Mutating a nanobody against a Lactobacillaceae reductase

The target was a reductase from Lactobacillaceae: MLYKYKKDYEKIVMGFLSYLTDFKNIRNLKDEMKLYNQTDEYQIFLYRPEPDQDFVGIVGIQMTEQFVMLRYISLAPNYRDQQNEFNLLADLAHAFPNDEVLATPEYARLLSDFTRQNHG

The starting nanobody, numbered sequentially along its chain, was: QVQLVESGGGLVQAGDSLTLSCAASGRTFGVYDMGWFRQHPGKEREFVASINQYGDSTYYADSVKGRFTISRDDVKNMVYLQMNSLKPEDTAVYYCAADSGVIGLMKPSSIDYWGQGTQVTVSS

In silico complex, binder last:
Amino acid sequence: MLYKYKKDYEKIVMGFLSYLTDFKNIRNLKDEMKLYNQTDEYQIFLYRPEPDQDFVGIVGIQMTEQFVMLRYISLAPNYRDQQNEFNLLADLAHAFPNDEVLATPEYARLLSDFTRQNHG
Amino acid sequence: QVQLVESGGGLVQAGDSLTLSCAASGRTFGVYDMGWFRQHPGKEREFVASINQYGDSTYYADSVKGRFTISRDDVKNMVYLQMNSLKPEDTAVYYCAADSGVIGLMKPSSIDYWGQGTQVTVSS
């Protein structure tokens, strides 16, 4: 289940971002949070498998005119496997039923494998 | 941002049926829980019905349960309220509502976006 970022989730989102190499630097982390607070072009969602669970990750996207670009996924250590990544991507596809989801080079293989698993 | 536009309101007789529609704008429609609220003259907005972002859980106020049905079409960005066996006490302005972060029941204070409302009047 995906949840659109709100200011109340800022510390949780910063925690998950800090698992990503680029956001171990505090300046980069703060600049990224400004991005999500200032524009609708870049969006971030919190992820949990079930409504009664804690958030276990995030997904960052860029909205373009005709498609959604997957920028990054960050999952809690215990959830870092392909099945949890696929479940998150399924929720992302559900959130944007009228958009094609594309990926940056880093996530292109993950997205390709997900598409094959789901008959795409 | 999401914009919500209600339609389908009008004047009907008690016992009639009516379908309200809510057209949503925006590309993130699929992450919103959607709902209907109503406002009787001189009263606060009250919850009527809600449907979660996946369309697999629905909730109804006791006063409308069994008579009203909420549904959604995420491809068309539409929410519907089918109102059957209408009563004079159903007379109100009906508002479409969207909430992106709800755990539990929708509350007016947690709503991110409101429609402008559509009038439903049920005569005896």

All structures and binding outcomes described here were computed, not measured.

One would expect the S100Q variant, compared with the starting design, to bind the target more tightly. The starting nanobody had no reliable placement. In the variant, Gln100 in CDR3 lay against target Tyr3, Lys4 and Lys6 and hydrogen-bonded to the Lys4 backbone, which glutamine's longer reach probably made possible. This design became the incumbent, the best so far and the base for further mutation.

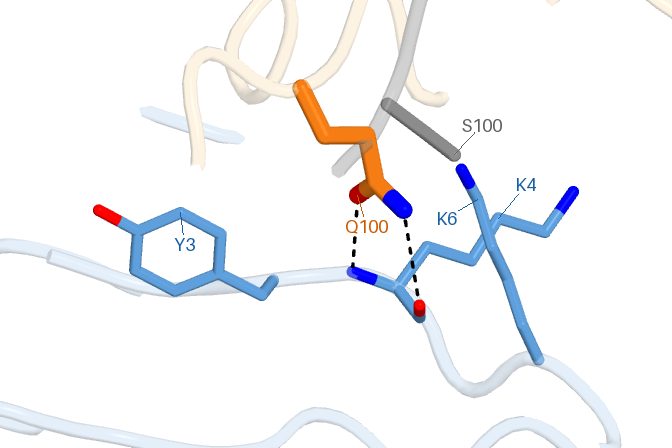
S100Q beside target Tyr3, Lys4 and Lys6, with the old side chain gray, the new one orange and target residues blue. Only one of the repeated predictions is pictured each time, with dashes for its possible hydrogen bonds; only those that persist from model to model count as bonds in the text.

T28S+V31I, applied to CDR1, yielded a tighter predicted binder. Thr28 had touched target Phe45 and Phe96, whereas Ser28 touched only Phe96. Ile31 kept valine's contacts with target Phe45 and Ala95, a nonpolar patch suited to either residue. Elsewhere, binder Gly30 gained a backbone-to-backbone hydrogen bond with target Ala95, and binder Asp74 and Val102 met target Pro97 and Tyr3, respectively. Both mutations were kept, although this comparison could not separate their effects.

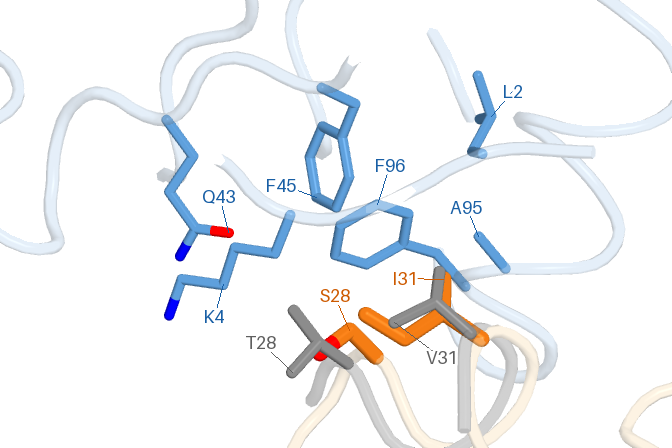
T28S+V31I near target Phe45, Ala95 and Phe96.

R27G+S28N appeared in the prediction to impair binding severely. In the incumbent's CDR1, Ser28 touched target Phe96, while Arg27 rested on target Met63 and Phe96, hydrogen-bonded to the Thr64 and Phe67 backbones and formed a salt bridge with Asp99. The variant could not be placed reliably and was dropped. Losing the arginine was a plausible cause, though Asn28 may have contributed.

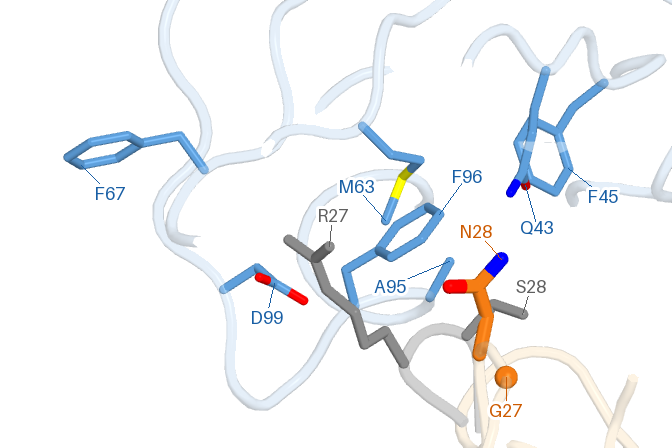
R27G+S28N laid onto the incumbent's pose, near target Met63, Phe67, Phe96 and Asp99.

Relative to the incumbent, S28T seemed to disfavor complex formation in the model. The restored threonine touched target Phe45 again as well as Phe96, and the bond between binder Gly30 and target Ala95 disappeared. Its extra methyl group may have nudged the loop in this setting. The reversal isolated a benefit of Ser28, which stayed, but left the value of Ile31 open.

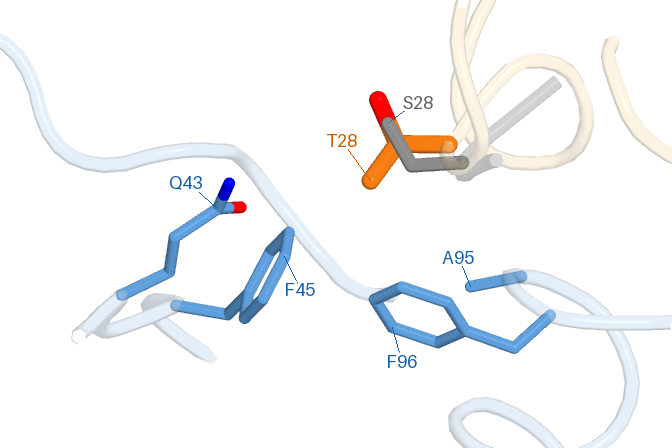
S28T beside target Phe45, Ala95 and Phe96.

For this binder, Q53R was predicted to help binding greatly. Like glutamine, Arg53 in CDR2 lay against target Met1 and bonded through its own backbone to target His94. It added a hydrogen bond to the target's Leu2 backbone, while binder Val102 lost touch with target Tyr3. Arginine's length and its hydrogen-donating tip probably explained the gain, and this variant became the incumbent.

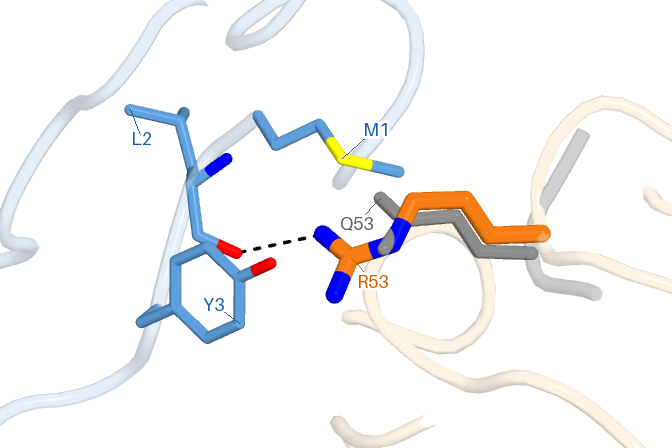
Q53R beside target Met1, Leu2 and Tyr3.

The computed effect of F29E+Y54M on binding, judged against the incumbent, was a large reduction. Phe29 in CDR1 had only grazed target Ala95, but Tyr54 in CDR2 had packed against target Met1 and His94 and hydrogen-bonded to Asp91. No dependable complex emerged, and the pair was discarded. Methionine lacks tyrosine's ring and hydroxyl, though a charge at position 29 could also have disturbed CDR1.

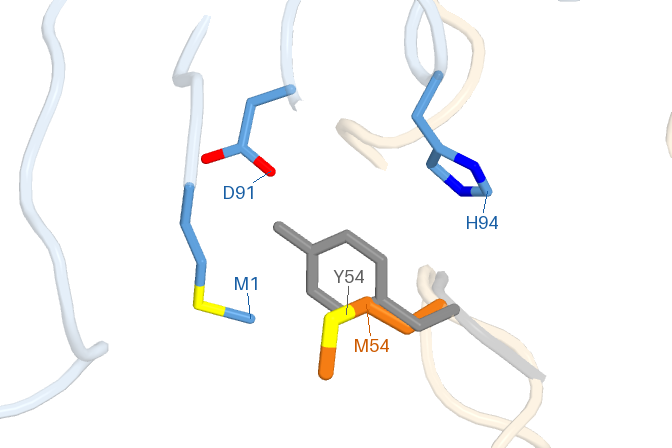
Y54M laid onto the incumbent's pose, near target Met1, Asp91 and His94.

One would expect the G30S variant to bind much more weakly than the incumbent. In place of glycine's backbone bond to target Ala95, the serine side chain in CDR1 bonded to the target's His94 and Ala95 backbones and touched His94. Binder Asp74 lost contact with target Pro97. The new bonds apparently did not make up for the close backbone approach that glycine allowed, and Gly30 stayed.

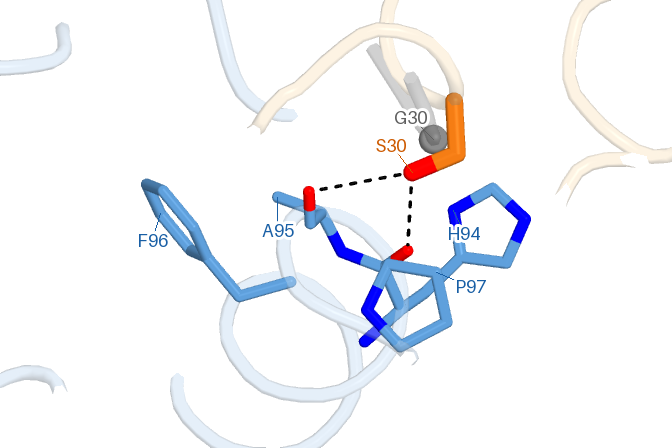
G30S beside target His94, Ala95, Phe96 and Pro97.

F29M+R53K, applied to the incumbent, yielded a far looser predicted binder and was not kept. Met29, like phenylalanine, only brushed target Ala95. Lys53 retained its backbone bond to target His94 but lost the Met1 packing and the Leu2 hydrogen bond. This suggested that positive charge alone could not replace arginine, although F29M may have shared the blame.

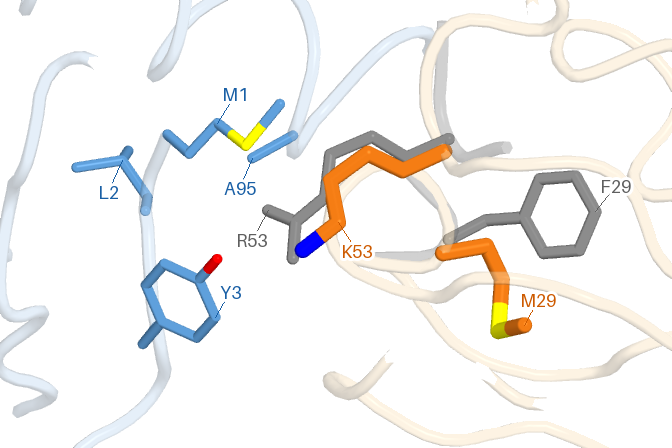
F29M+R53K near target Met1, Leu2, Tyr3 and Ala95.

R53K+Q100F appeared to impair modelled binding sharply. The incumbent's Arg53 and Gln100 bonded to the backbones of target Leu2 and Lys4, respectively, whereas the variant found no convincing pose and was set aside. Phenylalanine's side chain cannot form such a bond and lysine offers fewer donors than arginine, so either mutation could have mattered.

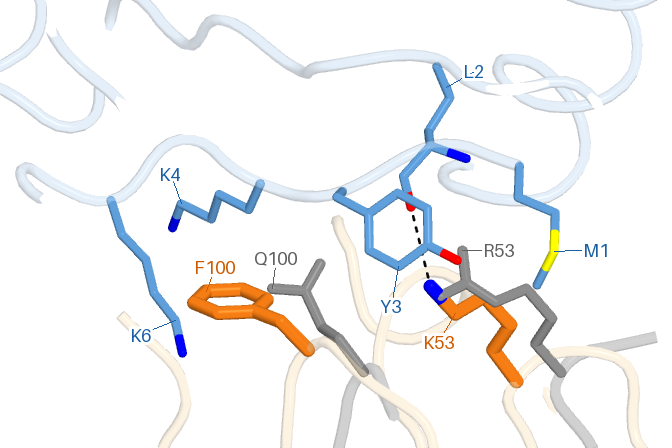
R53K+Q100F near target Met1, Leu2, Tyr3, Lys4 and Lys6.

Relative to the incumbent, R27M was predicted to disfavor complex formation strongly. Arg27 had engaged target Met63, Thr64, Phe96 and Asp99, but methionine made no lasting contact. Binder Ile31 picked up target Lys4, while binder Gly30 and Asp74 lost their links to target Ala95 and Pro97. A long nonpolar chain seemed insufficient without arginine's charged tip, and Arg27 was retained.

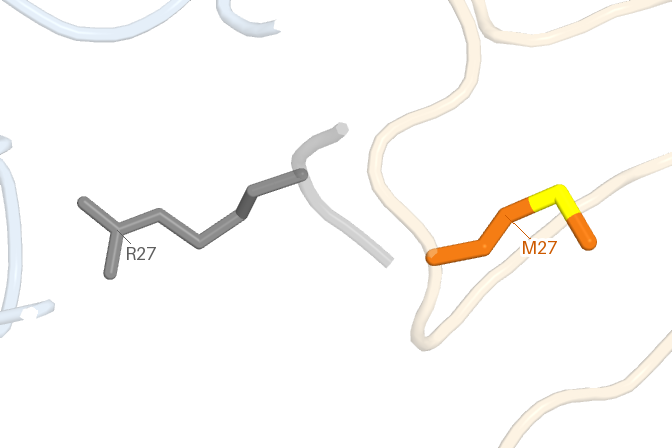
R27M, with the incumbent laid onto the variant's pose.

For this binder, R27T greatly hindered computed binding. Threonine exchanged all of arginine's contacts for a hydrogen bond to target Gln43. Binder Ser28 gained target Phe45, and binder Val102 gained packing on target Tyr3 and a backbone bond to Arg48, while binder Asp74 left target Pro97. These additions apparently could not replace arginine's reach and charge, and the incumbent stood.

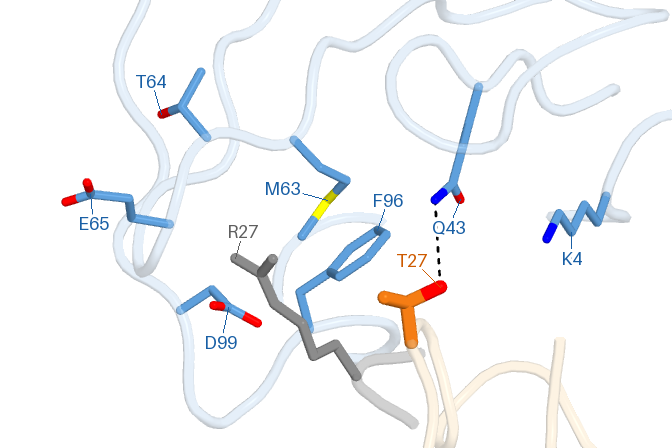
R27T near target Gln43, Met63, Thr64, Phe96 and Asp99.

The predicted effect of G30I on binding was a steep reduction from the incumbent. Glycine had bonded backbone to backbone with target Ala95, but the isoleucine variant had no trustworthy placement and was rejected. Together with G30S, this suggested that the site had little room for a side chain or needed glycine's backbone flexibility.

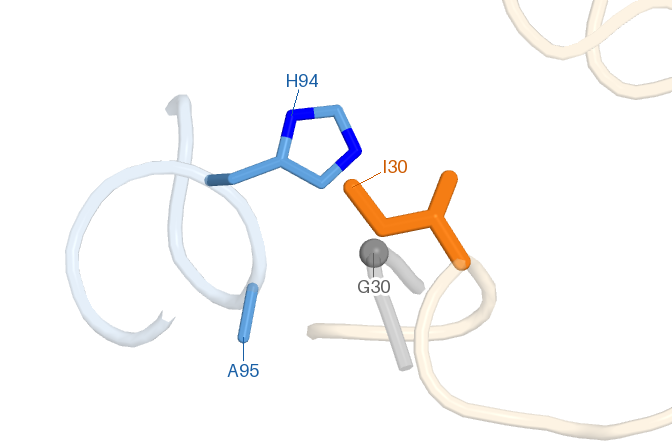
G30I beside target His94 and Ala95.

One would expect the S28T+R53L variant, compared with the incumbent, to bind far more weakly. Thr28 kept serine's contact with target Phe96. Leu53 preserved the packing on target Met1 and the backbone bond to His94, but its hydrocarbon side chain could not bond to target Leu2. That loss probably mattered, although S28T had already been unfavorable alone. Neither mutation was kept.

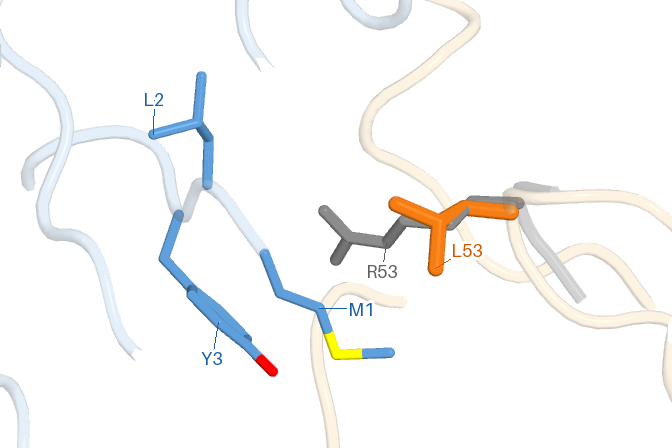
R53L beside target Met1, Leu2 and Tyr3.

Y54R, applied to CDR2, yielded a much looser binder in the model. Arg54 still touched target Met1 and formed a salt bridge with target Glu50, but it gave up tyrosine's contacts with His94 and Asp91. The ring and hydroxyl seemed to suit this target helix well enough to outweigh a new charge pair, and Tyr54 remained.

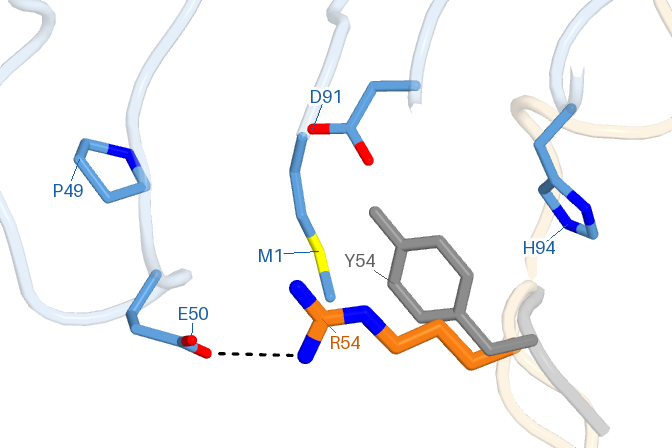
Y54R near target Met1, Glu50, Asp91 and His94.

R27N appeared to impair predicted binding greatly and was discarded. Asn27 kept the packing on target Met63 and Phe96 and bonded to Gln43, while binder Val102 gained contacts with target Tyr3 and Arg48. Missing were the salt bridge to target Asp99 and the bond to the Thr64 backbone. Methionine and threonine had lacked these too, which pointed to arginine's polar contacts as its key contribution.

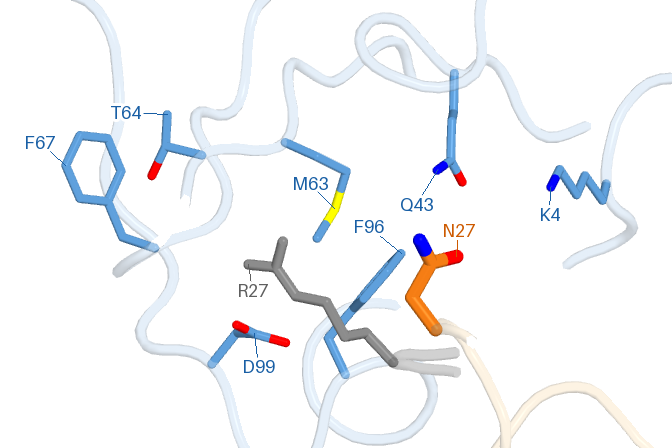
R27N near target Gln43, Met63, Thr64, Phe96 and Asp99.

Relative to the incumbent, G30S+R53D seemed strongly to disfavor the modelled complex. Binder Gly30 and Arg53 had bonded to the backbones of target Ala95 and Leu2, but the variant could not be positioned with confidence and was dropped. G30S had been costly alone, so any further harm from the short, negative aspartate could not be judged.

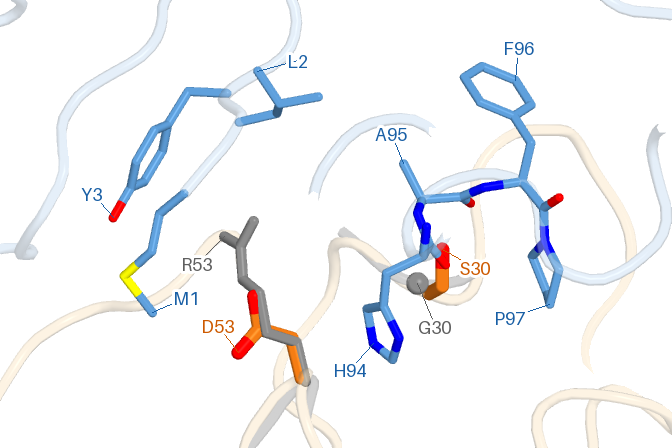
G30S+R53D laid onto the incumbent's pose, near target Met1, Leu2, His94 and Ala95.

For this binder, Y54E+D112Y was predicted to hinder binding severely. Tyr54 had hydrogen-bonded to target Asp91, and Asp112 in CDR3 had formed a salt bridge with target Lys6. The variant gave no reliable pose and was not adopted. Glutamate may have repelled Asp91, and Tyr112 could not supply the salt bridge, but neither effect was isolated.

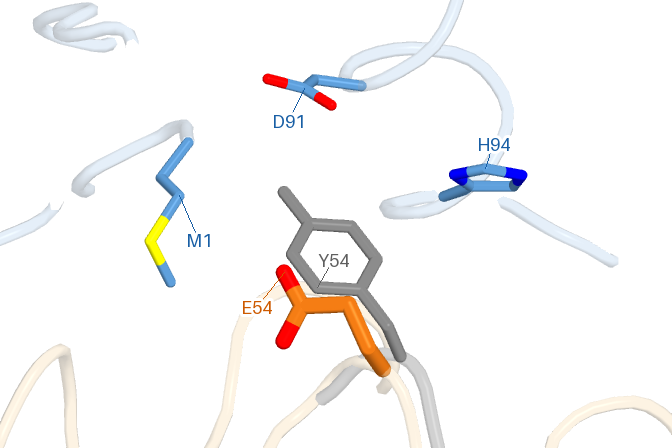
Y54E beside target Met1, Asp91 and His94.

The best design overall carried T28S+V31I+Q53R+S100Q, had a confidently modelled interface and was predicted to bind far better than the start: QVQLVESGGGLVQAGDSLTLSCAASGRSFGIYDMGWFRQHPGKEREFVASINRYGDSTYYADSVKGRFTISRDDVKNMVYLQMNSLKPEDTAVYYCAADQGVIGLMKPSSIDYWGQGTQVTVSS

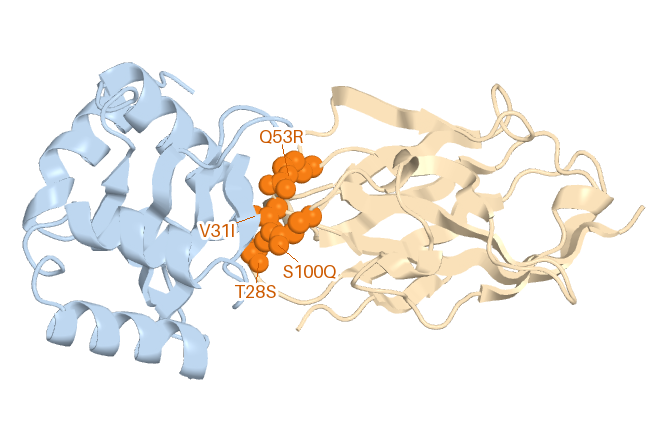
The final complex, with the target pale blue, the binder pale orange and side chains that differ from the start as orange spheres.

The predictions favored a binder whose long polar side chains reached the target's backbone. Binder Arg53 bonded to target Leu2, and binder Gln100 to target Lys4, along the N-terminal strand. Binder Arg27 bonded to target Thr64 while lying across Met63 and Phe96 and pairing with Asp99. Around the target's helix, the models preferred glycine at binder position 30 for a close approach to Ala95, and tyrosine at position 54 to meet Asp91 and His94. Beside target Phe96, they preferred serine to threonine at binder position 28.

Other contacts completed the interface, although their individual worth was not established. Binder Ile31 covered target Phe45 and Ala95, binder Asp112 paired with target Lys6, and the nanobody's framework residues Asp74 and Val75 met target Pro97 and Asn98.

The predictions argued against adding a side chain at binder position 30 or replacing Arg27 or Tyr54, even when the substitute made new contacts of its own. They also favored keeping Arg53, which outperformed glutamine directly, while lysine, leucine and aspartate there fared poorly in combination with other mutations.